# Mutating a nanobody against a four helix bundle protein

The target was a four helix bundle protein from Sphingobacteriaceae.

Target sequence: MSRLKADENPIVLKTFSFAVNAAKYCQVLQKSKDFPLANQLFKSSTSIGANVREAQNAESKADFIHKFKIAIKEVDETEYWLALCKELHNHSELPALNEQLIEIQKIINKIISTSKKA

Starting nanobody, numbered sequentially along the chain: QVQLVESGGGSVQAGGSLRLSCAASGSTSSIVIVGWFRQAPGKEREGVAALMVEVLTAYYANSVKGRFTVSLDNAKNTVYLQMNSLKPEDTALYYCAADSDLTYWMLDVEQYSYWGQGTQVTVSA

Predicted structure:
């Protein structure tokens, strides 16, 4: 049986871990002198977790869903920047980042779908 | 049908800890959300915490954030409420609740179709 420490929200932990790893990869982009892409990726990748954290203080169902919808839009933007990173640099860090992002995307989509009326 | 049975209530001094259990039986695979509620004498039942079970995402009332934690043991079909740093104002009858759909807000009483009968928590100064 696989059981996460459910006393800590998995989505909060996973998005923070992704933000750290993406920020570290942004340093690789800076060493490659791609400052514009590093800046865009940094902003979108860290905004995912920021919005997830804000949802923990939501005051209504609508506010809760809204924060996660913002987070999913940042996931989509981050996916685009990582695709550009692959085409322009093809760094070895990219497969792991994409895997983390896909997992986060699935979790956020499930939170949104569970929170909406059928 | 889903049946919910709470346990783990009792008396404790302020600053102490208790862990409540909510054992679910019946059609438990359909449960989407579990909530913890409490009712002090003469007061309305209020939401304390909730857990979206598939994604293990919990939400807490402001009055308990940082002190209470919800967790799930899928093998036992049991949800826990770990209550730390207890205060006299936490004294109440605590209820577990569940639903197969998330139609209303997670801490709203109207959200939940299935309810346990409650377990008493008493915190003395």
């Amino acid at each position: 049986m696989s059981r996460l420490k459910a006393d800590e929200n998995p989505i909060v932990l996973k998005t923070f871990s992704f933000a750290v790893n993406a920020a570290k990869y942004c340093q690789v982009l800076q060493k490659s002198k791609d400052f514009p892409l590093a800046n865009q990726l940094f902003k979108s990748s860290t905004s995912i977790g920021a919005n997830v954290r804000e949802a923990q203080n939501a005051e209504s169902k609508a506010d809760f869903i809204h924060k996660f919808k913002i987070a999913i839009k940042e996931v989509d933007e981050t996916e685009y920047w990582l695709a550009l990173c692959k085409e322009l640099h093809n760094h070895s860090e990219l497969p792991a980042l994409n895997e983390q992002l896909i997992e986060i995307q699935k979790i956020i989509n499930k939170i949104i779908s569970t929170s909406k009326k059928a | 049908q889903v049946q919910l049975v709470e346990s783990g209530g009792g008396s404790v001094q302020a600053g102490g800890s208790l862990r409540l259990s909510c054992a679910a039986s019946g059609s438990t695979s359909s449960i989407v959300i579990v909530g913890w509620f409490r009712q002090a004498p003469g007061k309305e039942r209020e939401g304390v915490a909730a857990l979206m079970v598939e994604v293990l995402t919990a939400y807490y009332a402001n009055s308990v954030k940082g002190r209470f934690t919800v967790s799930l043991d899928n093998a036992k079909n049991t949800v826990y409420l770990q209550m730390n740093s207890l205060k006299p104002e936490d004294t109440a009858l605590y209820y577990c609740a569940a639903d197969s759909d998330l139609t209303y807000w997670m801490l709203d009483v109207e959200q939940y179709s299935y309810w346990g009968q409650g377990t008493q928590v008493t915190v003395s100064a």

All structures and outcomes here were predicted by a model, and none was measured in an experiment.

1. The first variant combined p.Val32Ala in the nanobody's CDR1 loop with p.Val55Leu in CDR2. Val32 only grazed target Thr114, while Val55 rested against target Lys110 and Ile111. The variant was predicted to lose affinity, so the starting nanobody remained the working design. No reliable bound arrangement emerged. The longer leucine may have crowded the target helix, but its effect could not be separated from that of trimming Val32.

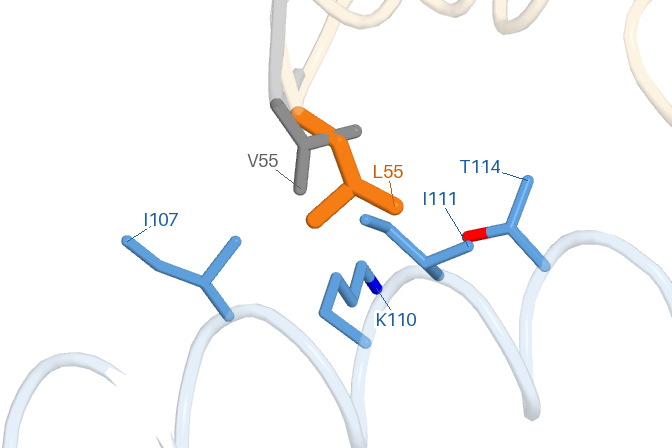
The p.Val55Leu mutation, overlaid on the earlier pose near target Ile107, Lys110, Ile111 and Thr114, with the old side chain gray, the new one orange and target residues blue. Throughout, dashed lines are the polar contacts of just the one model drawn; a bond that most other predictions lack is treated as absent in the text.

2. The mutation p.Val55Met changed only the valine lying against target Lys110 and Ile111. The predicted consequence for complex formation was a large loss, and valine stayed. The nanobody could not be placed on the target with confidence. Methionine is hydrophobic too, but long and flexible, which suggested that this spot depended on valine's compact shape.

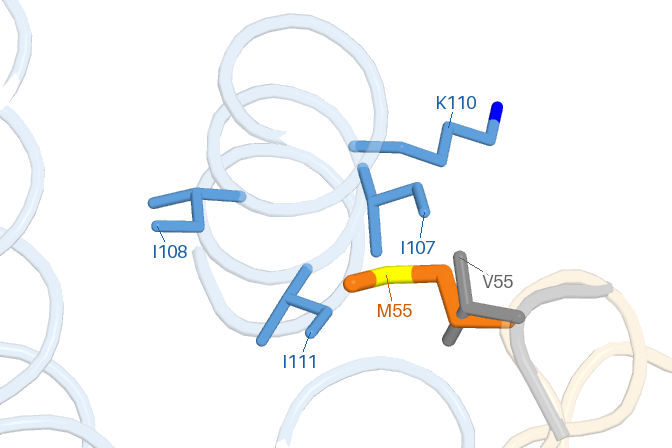
The p.Val55Met mutation, overlaid on the earlier pose beside target Ile107, Ile108, Lys110 and Ile111.

3. This variant paired p.Glu54Tyr in CDR2 with p.Thr103Ser in CDR3. Glu54 lay against target Lys110 and formed a salt bridge with it, while the backbone of Thr103 hydrogen-bonded to target Lys61. Against the working design, the pair lost heavily on predicted binding and was dropped. Its position on the target was uncertain. Removing the negative charge beside Lys110 seemed the likelier cause, since serine can offer the same backbone bond as threonine, but neither mutation was tried alone.

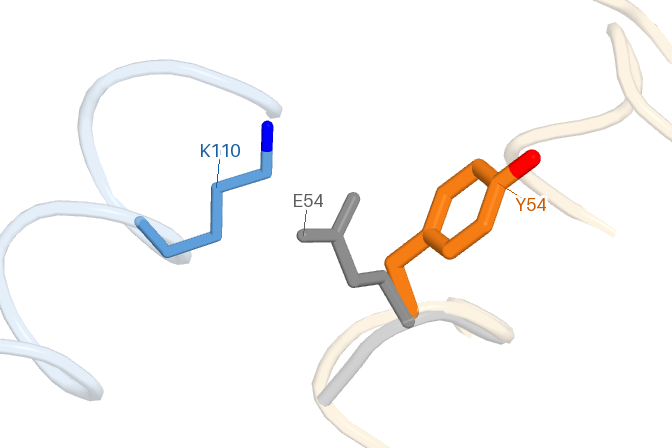
The p.Glu54Tyr mutation, overlaid on the earlier pose next to target Lys110.

4. In CDR3, p.Tyr104Phe removed the hydroxyl from a tyrosine that just brushed target Lys61. The variant was expected to bind about as well as the working design, which stayed unchanged. Phenylalanine made the same marginal contact, so the hydroxyl apparently contributed little.

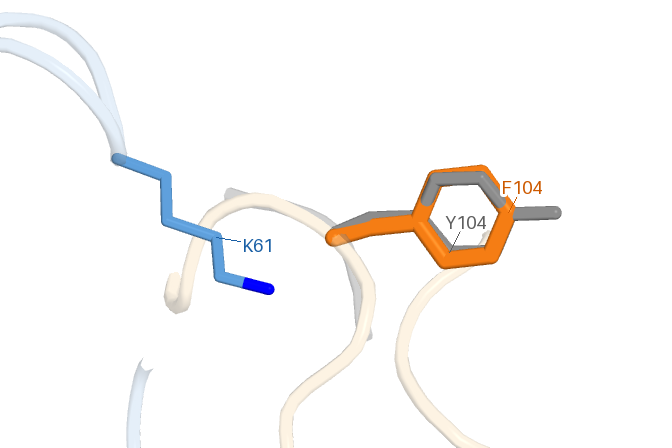
The p.Tyr104Phe mutation beside target Lys61.

5. The mutations p.Trp105His and p.Met106Asn changed neighbors in CDR3. Trp105 spread across target Ala58, Ser60, Lys61 and Phe64, and Met106 also leaned on Phe64. The variant was predicted to lose much of its affinity and was set aside, with no dependable model of the complex. Smaller, more polar side chains probably covered the hydrophobic Phe64 ring poorly, although the share of each mutation was unknown.

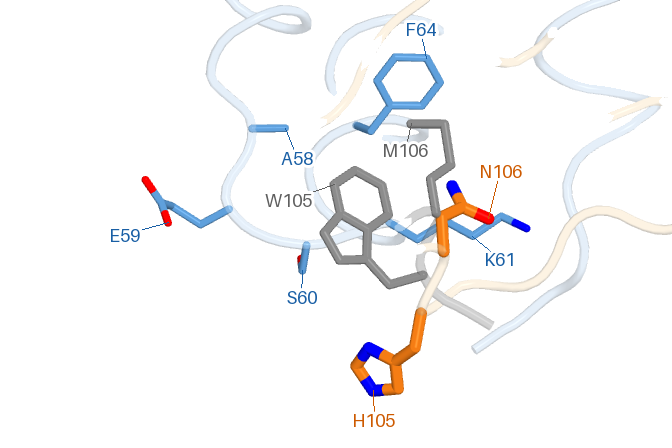
The p.Trp105His and p.Met106Asn mutations with target Ala58, Glu59, Ser60, Lys61 and Phe64.

6. With p.Tyr104Ser, the ring that skimmed target Lys61 gave way to a small polar side chain. The computed effect on complex formation was a gain, and Ser104 entered the working design. Serine hardly touched Lys61 either, so the contacts did not explain the result. A small residue may simply have suited the loop's conformation.

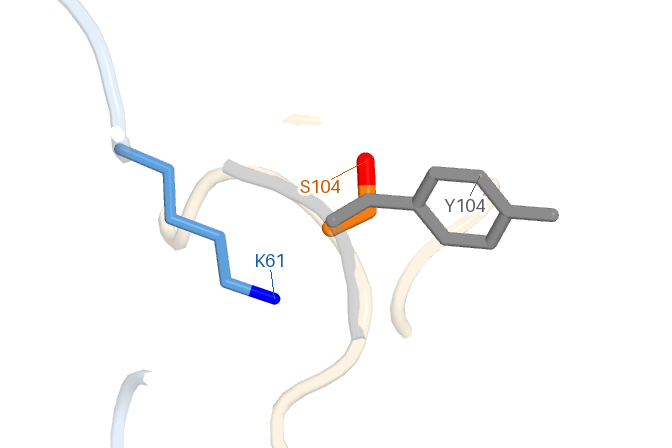
The p.Tyr104Ser mutation near target Lys61.

7. Next, p.Ser104Thr added a methyl group to that serine at the fringe of target Lys61. Against the working design, it lost on predicted binding, and serine was kept. Threonine remained just as peripheral, but the neighboring binder Trp105 no longer contacted target Ala58. Branching close to the backbone may have nudged the loop and shifted the tryptophan.

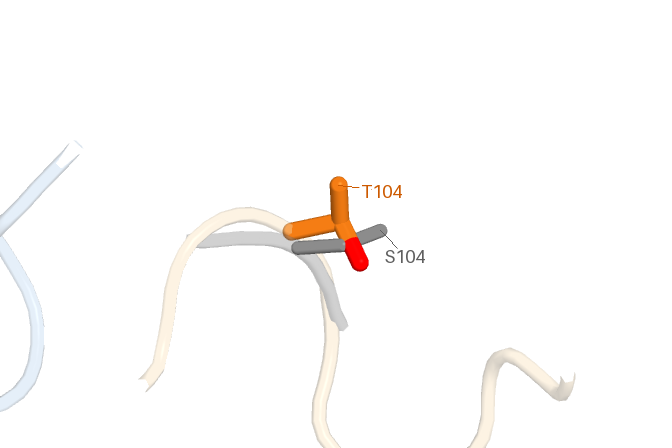
The p.Ser104Thr mutation, with no target residue close enough to be drawn.

8. This variant carried p.Val55Gly and p.Tyr59Pro, both in CDR2. Val55 sat against target Lys110 and Ile111, and Tyr59 against target Gln56. It was modelled to bind far worse than the working design and was not kept. No trustworthy bound structure was obtained. Glycine removes the side chain and loosens the backbone, whereas proline restricts the backbone, so either could have disturbed this stretch.

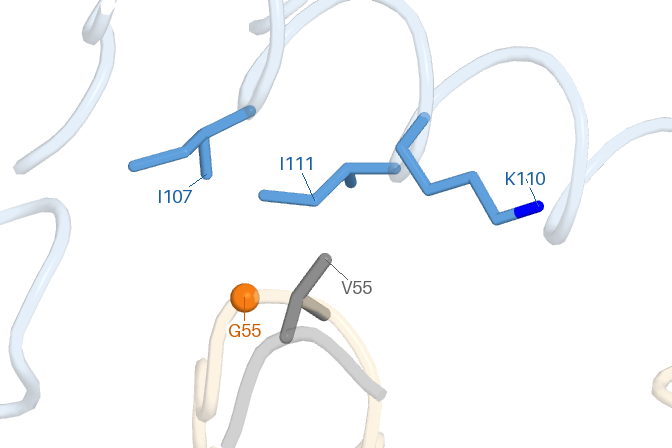
The p.Val55Gly mutation with target Ile107, Lys110 and Ile111.

9. The CDR2 mutation p.Thr57Phe replaced a threonine that made only glancing contact with target Asn9, Ile11 and Ile111. The variant was predicted to gain a great deal of affinity and became the working design. Phe57 nestled against target Asn9, Ile11, Gln56, Phe64 and Phe68. Its ring probably filled a largely hydrophobic hollow that threonine was too short to occupy, burying nonpolar surface against the target's isoleucine and aromatic rings.

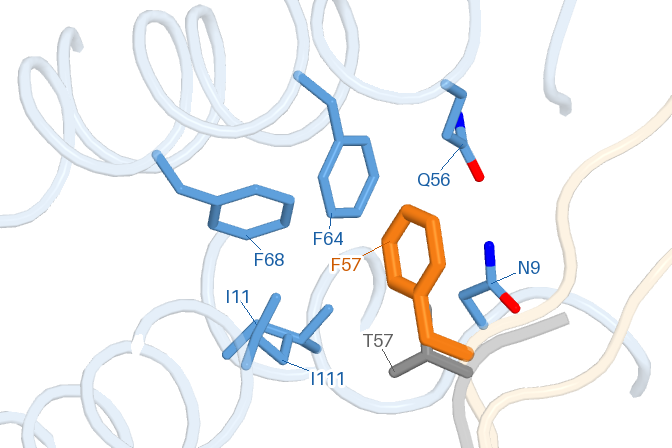
The p.Thr57Phe mutation among target Asn9, Ile11, Gln56, Phe64, Phe68 and Ile111.

10. One position along, p.Ala58Thr altered a binder alanine whose backbone hydrogen-bonded to target Asn9. The predicted result for complex formation was a loss, so alanine stayed. Threonine kept the backbone bond and added its own hydrogen bond to Asn9, and the backbone of binder Leu102 bonded to target Lys61. However, binder Phe57 lost contact with target Gln56. The new bonds may not have repaid the cost of stripping water from a hydroxyl and unsettling the adjacent ring.

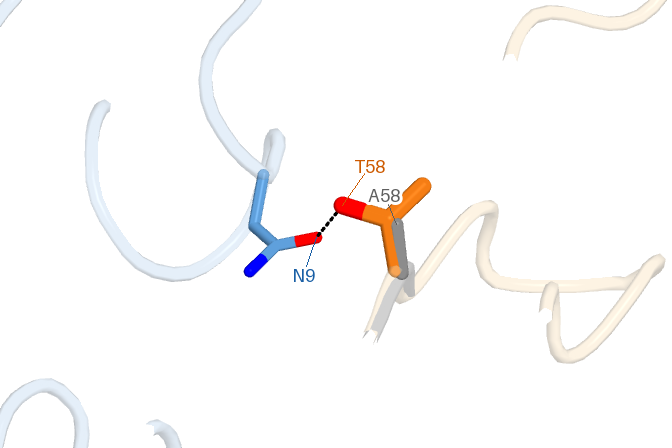
The p.Ala58Thr mutation beside target Asn9.

11. Together, p.Leu102Phe and p.Met106Phe put aromatic rings into CDR3. Leu102 lay against target Thr114 and Ser115, and Met106 against target Phe64. The pair beat the working design on predicted binding, and both were carried forward. Phe102 contacted target Lys61 and Ser115, with a backbone hydrogen bond to Lys61, while Phe106 stayed on Phe64. A ring along the lysine's hydrocarbon stem or a ring against Phe64 could each have helped, but neither mutation was isolated.

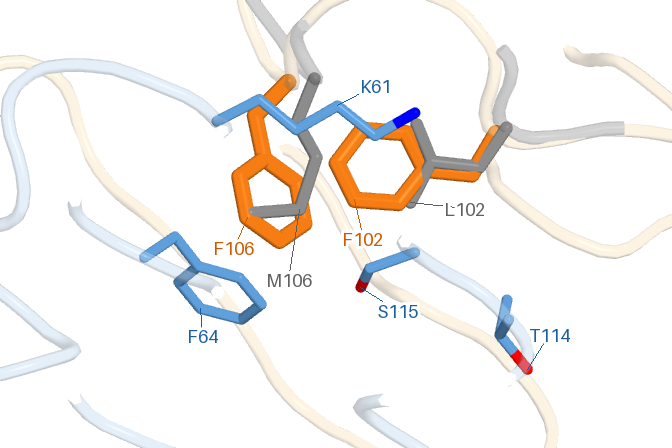
The p.Leu102Phe and p.Met106Phe mutations with target Lys61, Phe64, Thr114 and Ser115.

12. The next variant combined p.Phe102Glu and p.Trp105Asn. Phe102 engaged target Lys61 and Ser115, and Trp105 by now covered target Ala58, Glu59, Ser60, Lys61 and Phe64. Versus the working design, it was expected to bind far worse, and both rings were retained. The complex was too uncertain to assign contacts. Glutamate could in principle pair with Lys61, but any such attraction apparently failed to replace so much aromatic surface.

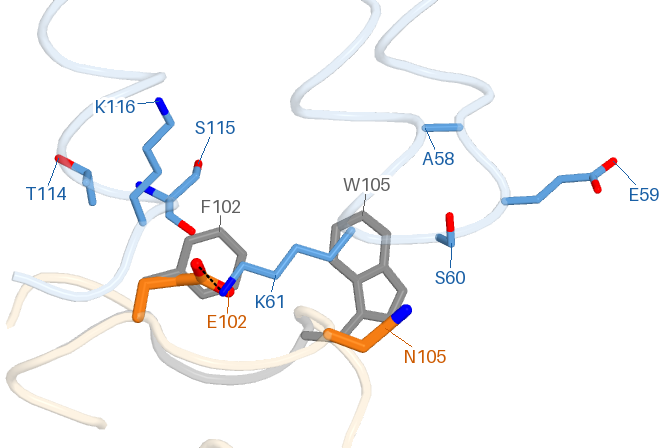
The p.Phe102Glu and p.Trp105Asn mutations with target Ala58 through Lys61 and Thr114 through Lys116.

13. Here p.Tyr59Pro was tried alone. Binder Tyr59 rested on target Gln56 and hydrogen-bonded to the backbone of target Ala58. The variant was predicted to lose affinity sharply and was discarded. Proline made no consistent target contact, and elsewhere binder Met52 parted from target Phe64, as did binder Thr69 from target Asp7. Proline lacks tyrosine's aromatic ring and hydroxyl, and it may also have distorted the backbone. This mutation might therefore have been enough to account for variant 8.

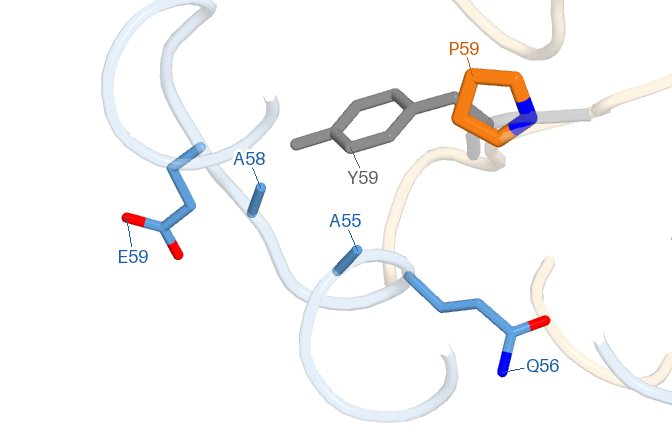
The p.Tyr59Pro mutation near target Ala55, Gln56, Ala58 and Glu59.

14. With p.Trp105Tyr, a different aromatic replaced the tryptophan covering target Ala58 through Lys61 and Phe64. The computed effect on complex formation was negligible, and the working design kept tryptophan. Tyrosine reached the same residues and hydrogen-bonded to the backbone of target Ala58, against which binder Tyr59 now also packed. Meanwhile, binder Met52 and Thr69 lost touch with target Phe64 and Asp7, respectively. These changes may have cancelled out, with either broad ring able to cover the patch.

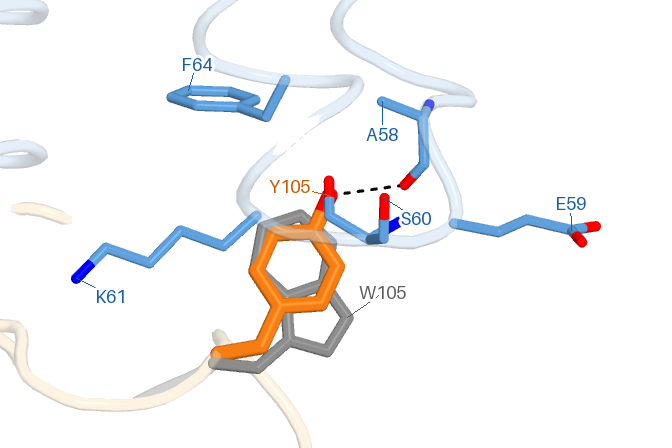
The p.Trp105Tyr mutation with target Ala58, Glu59, Ser60, Lys61 and Phe64.

15. The CDR3 mutation p.Thr103Lys put a long, positively charged side chain where threonine touched Ala118, the target's last residue. Against the working design, it roughly tied on predicted binding and was not adopted. The lysine only skirted target Lys61 and Ala118. It could probably turn its charge toward solvent, and the threonine's contact seemed to be worth little.

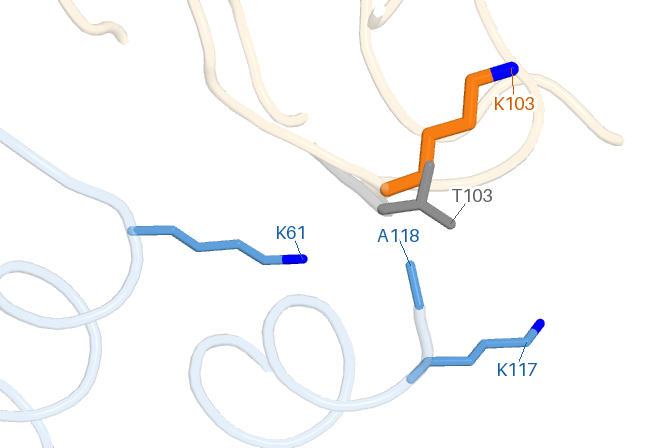
The p.Thr103Lys mutation near target Lys61, Lys117 and Ala118.

16. The mutation p.Ala58Val enlarged the binder alanine whose backbone bonded to target Asn9. It was modelled to bind about as well as the working design, so alanine remained. The backbone bond survived, though binder Met52 came away from target Phe64 and binder Trp105 from target Glu59. Because valine resembles threonine in shape, the loss in variant 10 more plausibly came from the hydroxyl than from bulk.

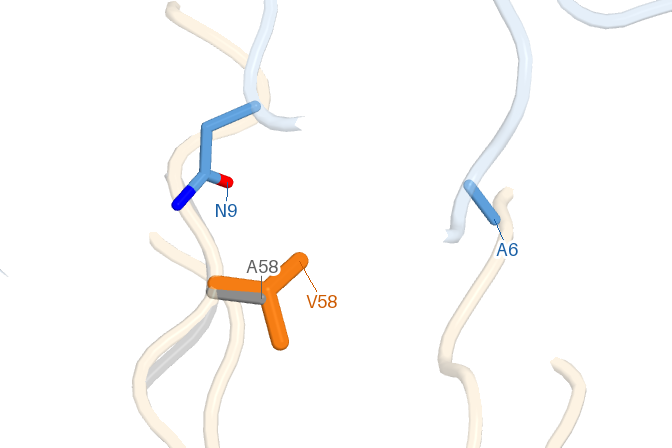
The p.Ala58Val mutation beside target Ala6 and Asn9.

17. With p.Phe57Ala, the side chain lying among target Asn9, Ile11, Gln56, Phe64 and Phe68 was cut back to a methyl group. The variant was predicted to suffer a large drop in affinity, and phenylalanine stayed. Alanine touched only target Ile111, while Lys65 in the nanobody's framework gained a hydrogen bond to the backbone of target Gln56. That bond was apparently a poor exchange for emptying the hollow.

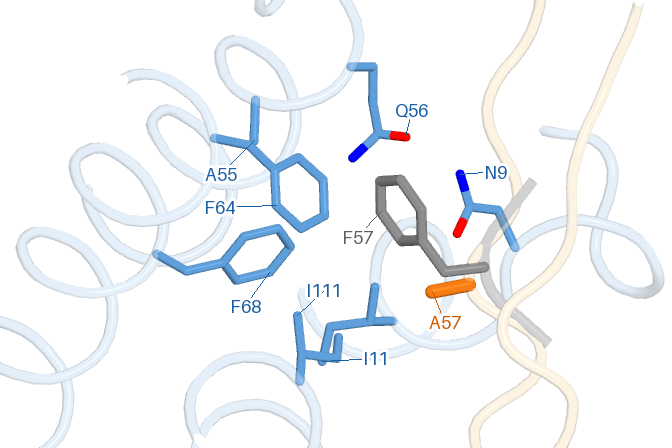
The p.Phe57Ala mutation among target Asn9, Ile11, Gln56, Phe64, Phe68 and Ile111.

18. This variant joined p.Val55His with p.Phe57Asn. Val55 lay against target Ile107, Lys110 and Ile111, and Phe57 against target Asn9, Ile11, Gln56, Phe64 and Phe68. The predicted consequence for complex formation was a large loss, and neither was kept. His55 still met Lys110 and Ile111 but not Ile107, and the binder's new Asn57 only grazed the hollow. Binder Tyr59 and Phe102 also stopped packing against target Gln56 and Lys61, respectively. Polar side chains probably suited these hydrophobic sites poorly, though their separate effects were unresolved.

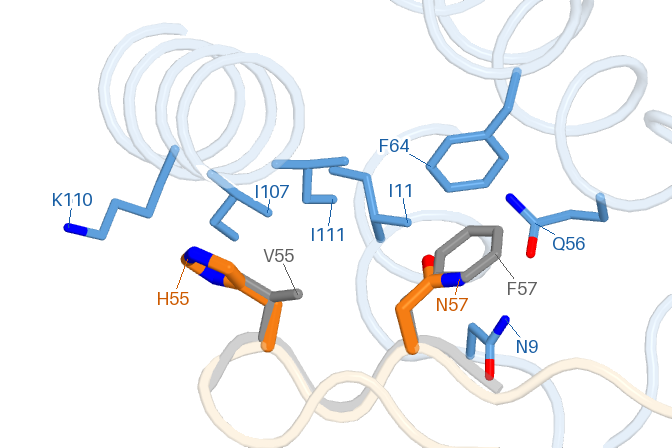
The p.Phe57Asn and p.Val55His mutations with target Asn9, Ile11, Gln56, Phe64, Ile107, Lys110 and Ile111.

The best design overall was variant 11, which carried p.Thr57Phe, p.Leu102Phe, p.Tyr104Ser and p.Met106Phe. It was predicted to bind far better than the starting nanobody, and its interface was modelled with confidence.

Final sequence: QVQLVESGGGSVQAGGSLRLSCAASGSTSSIVIVGWFRQAPGKEREGVAALMVEVLFAYYANSVKGRFTVSLDNAKNTVYLQMNSLKPEDTALYYCAADSDFTSWFLDVEQYSYWGQGTQVTVSA

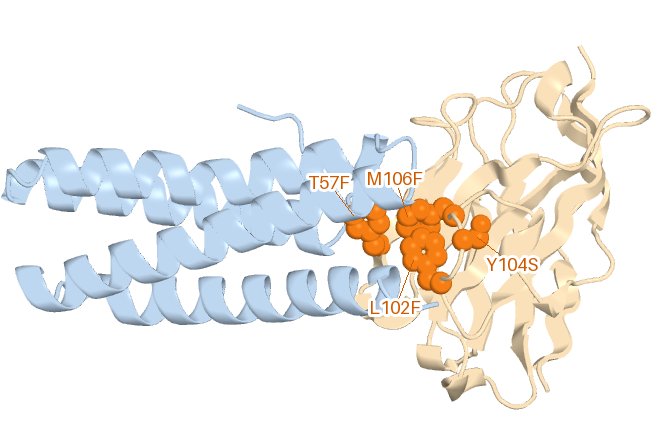
The whole final complex, with the target pale blue, the nanobody pale orange and side chains that differ from the start as orange spheres.

Above all, the predictions favored a large hydrophobic ring at binder position 57, reaching target Ile11, Phe64 and Phe68. Around it in CDR2, they favored a compact valine at 55 against the target helix bearing Ile107, Lys110 and Ile111, and a tyrosine at 59 to meet target Gln56 and the backbone of target Ala58. Binder position 58 worked through its backbone and accepted alanine or valine. The salt bridge from binder Glu54 to target Lys110 looked worth keeping, although it was only removed alongside another mutation.

In CDR3, the predictions favored aromatic cover around target Lys61 and Phe64: tryptophan or tyrosine at binder position 105, and phenylalanines at 102 and 106, which were supported as a pair. At the edge of the interface, serine did best of the residues tried at 104, and 103 tolerated lysine.

The changes to avoid, by the same predictions, were a small side chain at binder position 57, methionine at 55, proline at 59, threonine at 58 or 104, and paired polar replacements of the hydrophobic contact residues. Extra hydrogen bonds did not reliably improve predicted binding, and the largest gain came from placing a ring against nonpolar target surface that the starting nanobody had left within reach.